# A nanobody against a Pacearchaeota nucleoside 2-deoxyribosyltransferase

The starting design is a 121-residue nanobody that lays its CDR2 and CDR3 loops along strands near the C-terminus of its target, nucleoside 2-deoxyribosyltransferase from Candidatus Pacearchaeota. Every structure and binding outcome here comes from calculation, and none from experiment.

Target sequence: MKIQLAYKFTGENKEELQEILQKVIELLRDKGHETYAPIFDFSYEGKTKEEIYTGTLDKLDESDAMFVLIRGEEKSEGMLVELGYAIAKKKKIILAIKKGIESRTRYYAQIIIEFRDIPDMLNKLKKLEIR

Starting nanobody: QVQLVESGGGLVQAGGSLRLSCTASGYLISRNDNAWYRQAPGKERELVAAILLDGSTIYADSVKGRFTISRDNTKNTVSLQMDSLKPEDTAVYYCNAGKIVVGGGEANNFWGQGTQVTVSS

Modelled complex:
């Protein structure tokens, strides 16, 4: 599958987020999936803000699924806009959400990975075969 | 009133096969995601296999290539074909209908009462 990653970016520790996402990407690619994550794969050089934000949706159109990471209670405007788009386009939604977080996003996901911490999330993801 | 009833469990020798069946009443299999979970003594309940509304499937790596989940909408049943059984597959197997949650499953889903599978070495 082609899988686009969605996550809260604003206000996060960038190095920590990148380490987590890189490990998720490696697991998904090891299972034969293609991945797209704006934090690593987007080239914004020479582009307007409109082109940047709509470019993310264009990539989502090309995807089969969206992998959503929710680690905390704080909402992300960008992630929620992308999720709404994915719902409308009938994309498969894989939600990795920290245990105890209440979120309406749970009701829109086809697959939920509920995790205690990041190592638990990665272990659960590693043990799955999605076809 | 929704009921899920498992059948097909039992004792089998290692290398053998079993087919578990889950028949629903008060609920259409075709209208929801379905899964099999298992729980061995002293272990947490784990997802074994799932079949989503769109026909896509999920398997635990430990059963990949050996187990096959299928759905028969005309009989309102979900089945788990289990081949090349190992002693490690010994557990109570539960039929589940609702949201697919990796790990122990969603408590508010519909659950069967479970069927014992025992694989002797």
């Amino acid at each position: 599958m082609k899988i686009q990653l969605a996550y809260k970016f604003t206000g996060e520790n960038k190095e920590e987020l990148q380490e987590i996402l890189q490990k998720v990407i490696e697991l998904l690619r090891d299972k034969g999936h293609e991945t797209y994550a704006p934090i690593f794969d987007f080239s914004y050089e020479g582009k307007t803000k409109e082109e940047i934000y709509t470019g993310t949706l264009d990539k989502l159109d090309e995807s089969d699924a969206m992998f959503v990471l929710i680690r905390g209670e704080e909402k992300s405007e960008g992630m929620l806009v992308e999720l709404g788009y994915a719902i409308a386009k009938k994309k498969k939604i894989i939600l990795a959400i920290k245990k105890g977080i209440e979120s309406r996003t749970r009701y829109y996901a086809q697959i939920i990975i509920e995790f205690r911490d990041i190592p638990d999330m990665l272990n659960k993801l590693k043990k799955l075969e999605i076809r | 009133q929704v009921q899920l009833v498992e059948s097909g469990g039992g004792l089998v020798q290692a290398g053998g096969s079993l087919r578990l069946s889950c028949t629903a009443s008060g609920y259409l299999i075709s209208r929801n995601d379905n899964a099999w979970y298992r729980q061995a003594p002293g272990k947490e309940r784990e997802l074994v296999a799932a079949i989503l509304l769109d026909g896509s499937t999920i398997y635990a790596d430990s059963v990949k290539g050996r187990f096959t989940i299928s759905r028969d909408n005309t009989k309102n049943t979900v089945s788990l074909q289990m081949d090349s059984l190992k002693p490690e597959d010994t557990a109570v197997y539960y039929c589940n209908a609702g949201k697919i949650v990796v790990g122990g499953g969603e408590a508010n889903n519909f659950w069967g009462q479970g069927t014992q599978v025992t694989v002797s070495s």

Residues are numbered sequentially along each chain, without an antibody numbering scheme. The nanobody's T57, Y59 and D61 form backbone hydrogen bonds with target R131, E129 and K127, while its I100 and V102 pair with the backbone of target I112. Salt bridges join nanobody D54, D61 and K64 to target K92, K31 and E129, respectively.

Each nanobody mutant is made from and compared with the baseline, the best design so far.

## 1. D33→Y

D33→Y sharply reduces predicted binding. This CDR1 aspartate only grazes target Q110, yet with tyrosine the nanobody cannot be placed reliably. The large ring may be hard to accommodate, but the original contact does not explain such a drop.

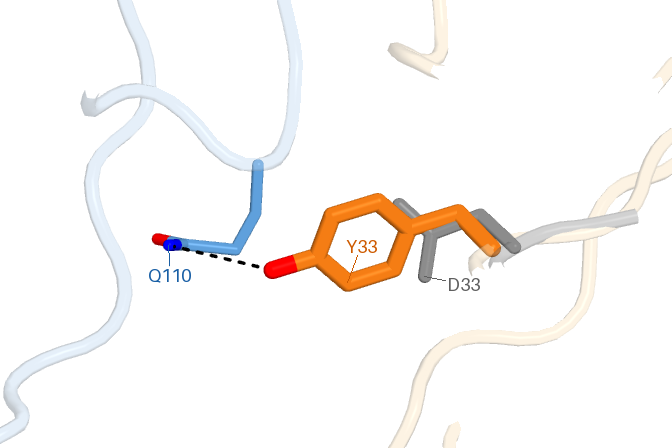
D33→Y beside target Q110, with the old side chain in gray, the new one in orange and target residues in blue. These views use one predicted model apiece and draw its polar contacts as dashes; the text counts only contacts that most of the models share.

## 2. E106→F

With E106→F, predicted binding is greatly improved. The CDR3 glutamate has no lasting partner, whereas phenylalanine rests against R106 and Y107 on a target helix. Nanobody K99 also gains packing and a backbone hydrogen bond with target Y107, and L52 now meets target K92.

An aromatic ring can lie against both arginine and tyrosine, which probably extends the buried surface. This mutant becomes the baseline.

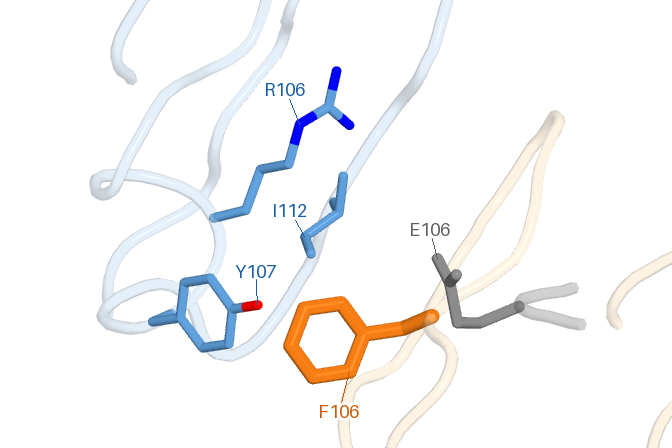
E106→F with target R106, Y107 and I112.

## 3. I58→V/F106→D

The pair I58→V/F106→D reduces predicted binding. In CDR2, valine keeps isoleucine's contacts with target I111, L128 and I130. Aspartate, however, lets go of target R106 and Y107, and nanobody K99 loses its hold on target Y107 and its hydrogen bond to A109.

The lost ring is the likelier cause, although the mutations are not separated. Neither acidic residue tried at nanobody position 106 forms a steady salt bridge with the target arginine.

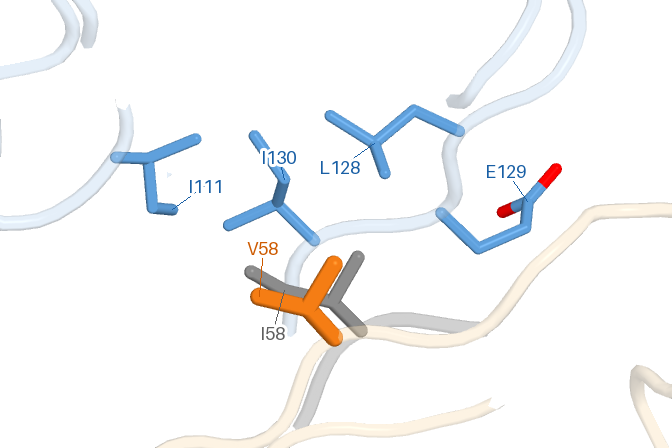
I58→V among target I111, L128, E129 and I130.

## 4. K99→P

Predicted binding is severely reduced by K99→P. The CDR3 lysine hydrogen-bonds to the backbone of target Y107 and A109 and lies against Y107 and I112. The mutant has no dependable placement, plausibly because proline cannot donate those bonds and also constrains the loop.

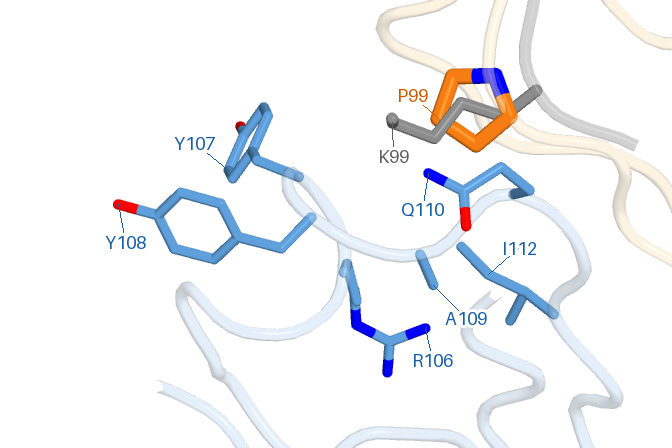
K99→P beside target R106 through Q110 and I112.

## 5. G103→R

G103→R brings a large reduction in predicted binding. Glycine in CDR3 just brushes target E114 and K124, and arginine leaves the binding geometry uncertain. Crowding, repulsion from the target lysine or loss of glycine's backbone freedom could each contribute, but the contacts do not settle it.

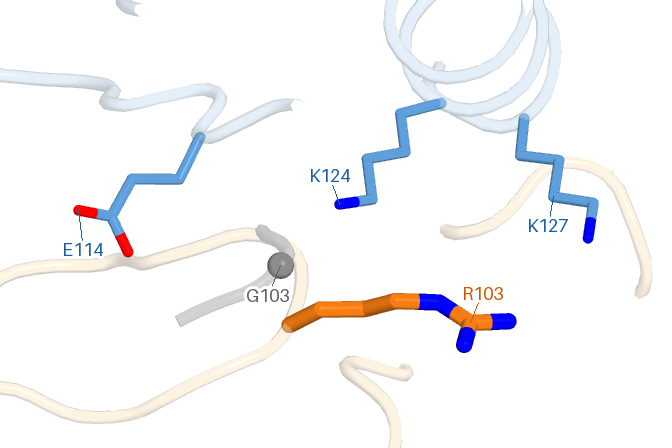
G103→R near target E114, K124 and K127.

## 6. L52→P/S56→A

Together, L52→P/S56→A strongly reduce predicted binding. Both CDR2 residues engage target K92, leucine through packing and serine through a hydrogen bond, and no convincing complex emerges without them. Alanine lacks the hydroxyl and proline may distort the backbone, so either could be responsible.

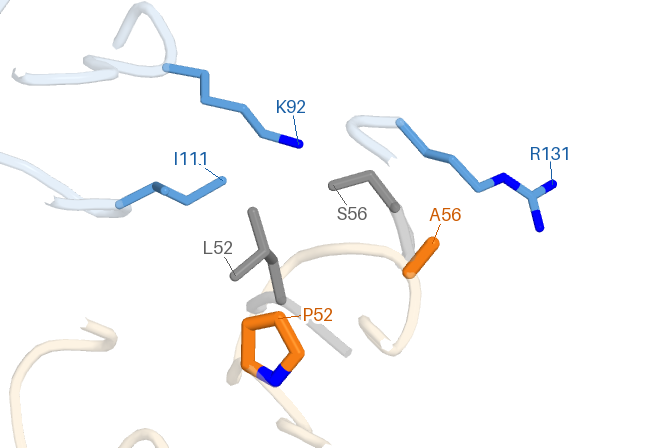
L52→P/S56→A with target K92, I111 and R131.

## 7. I58→F

After I58→F, predicted binding is greatly reduced. Isoleucine sits against the hydrophobic cluster of target I111, L128 and I130, but phenylalanine contacts target K127 instead. Backbone bonds from nanobody T57 to target R131 and from nanobody I100 to target Q110 disappear too. The ring seems too bulky for the cluster, disturbing both loops.

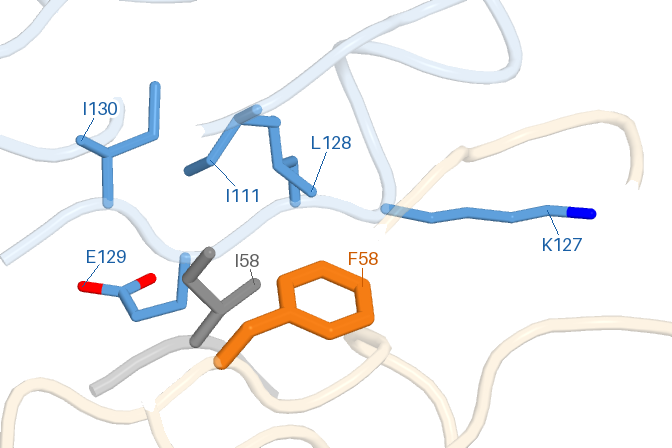
I58→F with target I111 and K127 through I130.

## 8. I100→N

I100→N reduces predicted binding steeply. This CDR3 isoleucine pairs with the backbone of target Q110 and I112 while leaning on I111. Asparagine could in principle make the same backbone bonds, yet the mutant finds no reliable position. This suggests that nonpolar packing helps hold the paired backbones together.

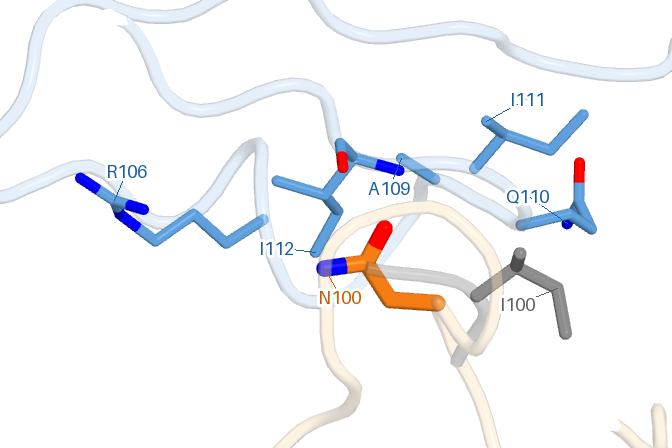
I100→N, laid onto the baseline's pose, with target R106 and A109 through I112.

## 9. V101→F/V102→Y

The double mutant V101→F/V102→Y has much reduced predicted binding. Nanobody V101 hardly reaches target I112, but V102 bonds to the backbone of target I112 and E114 and nestles against I113, K124 and L128. With two aromatics, the complex is poorly defined. Crowding at position 102 is plausible, though its share is not isolated.

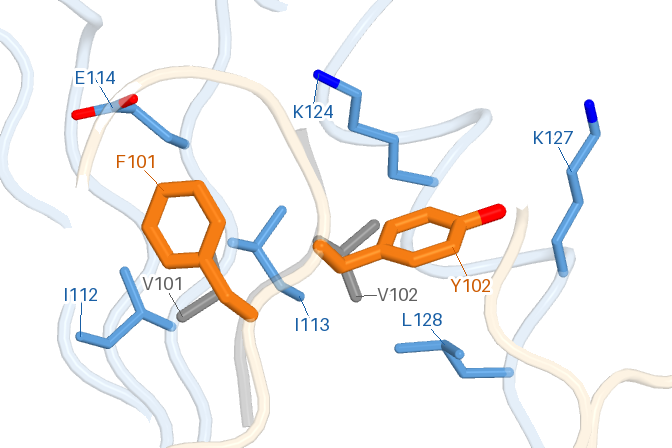
V101→F/V102→Y with target I112 through E114, K124, K127 and L128.

## 10. I58→V/N108→Y

Predicted binding is improved with I58→V/N108→Y. In CDR3, asparagine only skims target Y107, while tyrosine settles against it. Valine retains target L128 and I130 but gives up I111, and nanobody L52 gains contact with target Q110.

A second ring against the target helix is an attractive explanation, but neither mutation is tested alone. Both join F106 in the new baseline.

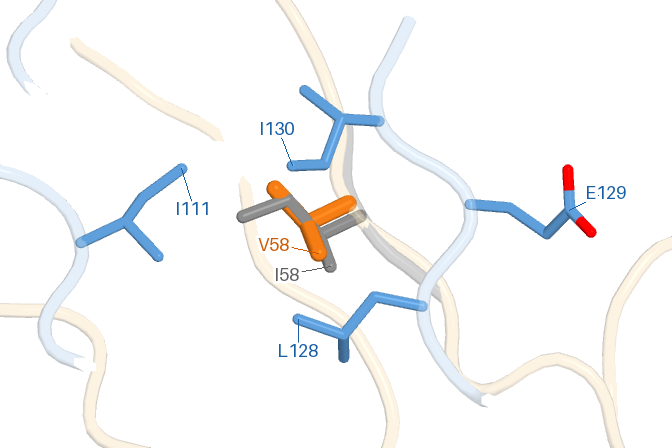
I58→V beside target I111, L128, E129 and I130.

## 11. D33→H/K99→P

Combining D33→H/K99→P heavily reduces predicted binding. Histidine makes fuller contact with target Q110 than aspartate does. Proline, though, surrenders lysine's hydrogen bonds to target Y107 and A109 and its packing against R106, Y107 and I112, leaving only faint contacts. Given mutant 4, proline is the likely cause.

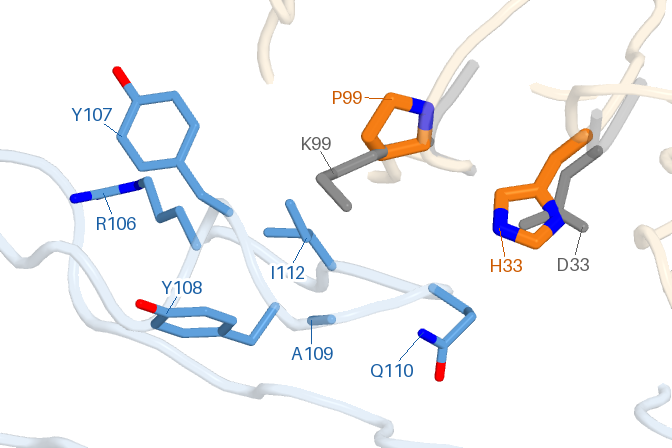
D33→H/K99→P with target R106 through Q110 and I112.

## 12. S30→R/D33→H

S30→R/D33→H leaves predicted binding essentially unchanged. Neither serine nor arginine at CDR1 position 30 steadily engages the target. Histidine again meets target Q110, while nanobody L52 loses that contact, perhaps an even trade. Position 33 thus appears not to require aspartate, but neither mutation is carried forward.

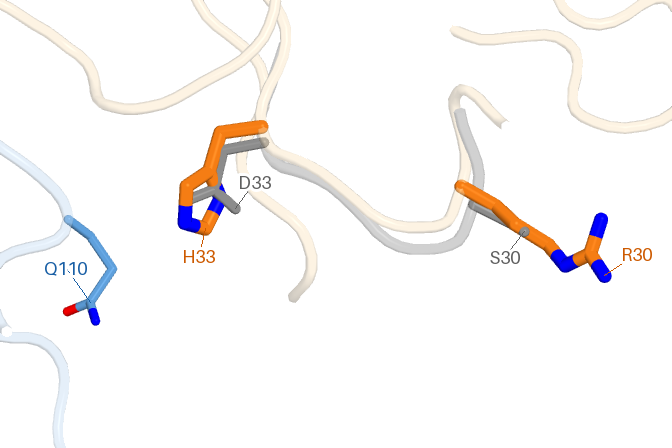
S30→R/D33→H with target Q110.

## 13. D54→N

With D54→N, predicted binding is sharply reduced. The CDR2 aspartate forms a salt bridge with target K92, which asparagine scarcely contacts. Because the two side chains are nearly the same size, the negative charge is probably what matters.

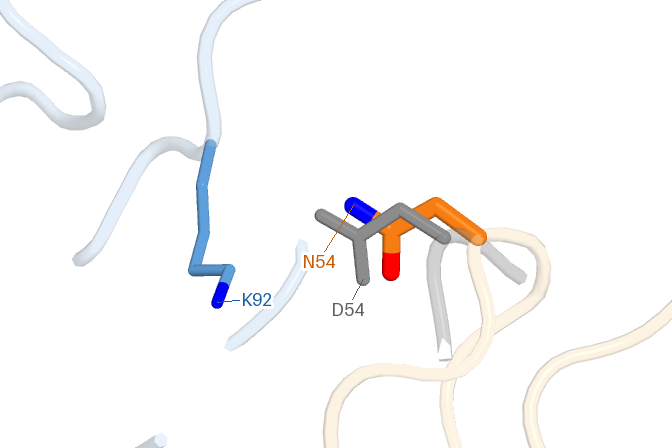
D54→N beside target K92.

## 14. K99→P

Made on the updated baseline, K99→P again greatly reduces predicted binding. Lysine's packing and hydrogen bonds give way to glancing contacts with target A109, Q110 and I112. The salt bridge between nanobody D61 and target K31 also goes. The nanobody's added tyrosine apparently cannot compensate for losing the lysine.

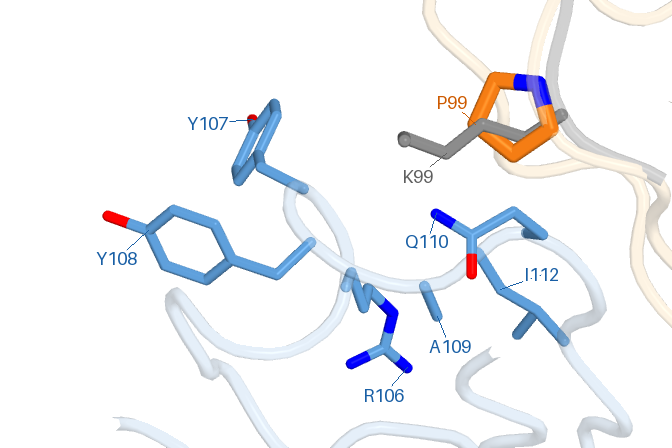
K99→P with target R106 through Q110 and I112.

## 15. K99→P/F106→D

Predicted binding is drastically reduced for K99→P/F106→D. The mutations remove two side chains that lie against target R106 and Y107, along with lysine's hydrogen bonds, and no trustworthy arrangement remains. Proline alone already causes a large drop, so aspartate's contribution is unclear.

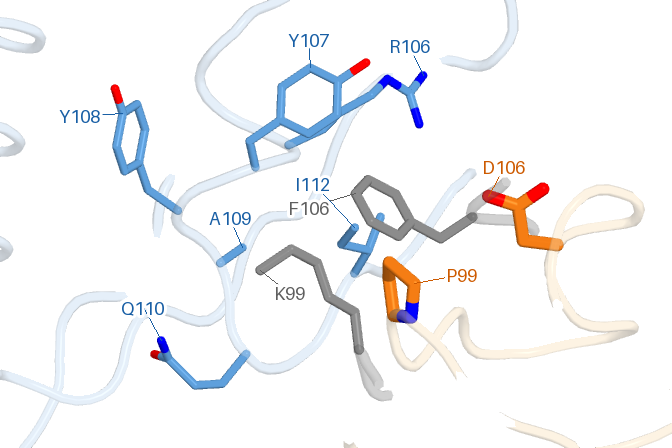
K99→P/F106→D near target R106 through Q110 and I112.

## The final design and what the target favors

The best design overall is mutant 10, carrying I58→V/E106→F/N108→Y relative to the start. Its predicted binding is greatly improved, and its interface is modelled with confidence.

Final nanobody: QVQLVESGGGLVQAGGSLRLSCTASGYLISRNDNAWYRQAPGKERELVAAILLDGSTVYADSVKGRFTISRDNTKNTVSLQMDSLKPEDTAVYYCNAGKIVVGGGFAYNFWGQGTQVTVSS

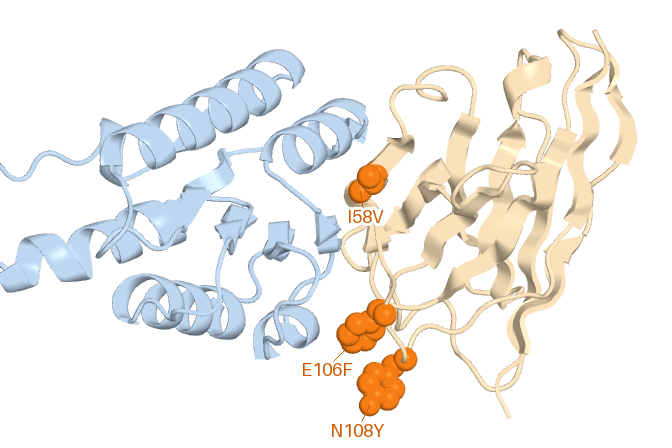
The whole final complex, with the target in pale blue, the nanobody in pale orange and the side chains of I58→V/E106→F/N108→Y as orange spheres.

The predictions favor a binder that pairs its backbone with two target stretches, Q110 to E114 and K127 to R131, supported by branched nonpolar side chains at nanobody positions 58, 100 and 102. At the target helix bearing R106 and Y107, they favor lysine at nanobody position 99 and an aromatic ring at 106, probably with another at 108. Target K92 is best served by a negative charge at nanobody position 54, with L52 and S56 alongside, although those two are only tested together.

The predictions argue against proline at nanobody position 99, an acid at 106, asparagine at 54 or 100, and the bulk of tyrosine at 33, phenylalanine at 58, paired aromatics at 101 and 102, or arginine at 103. In these models, added rings fare well against the target helix, while the strands favor compact aliphatic side chains.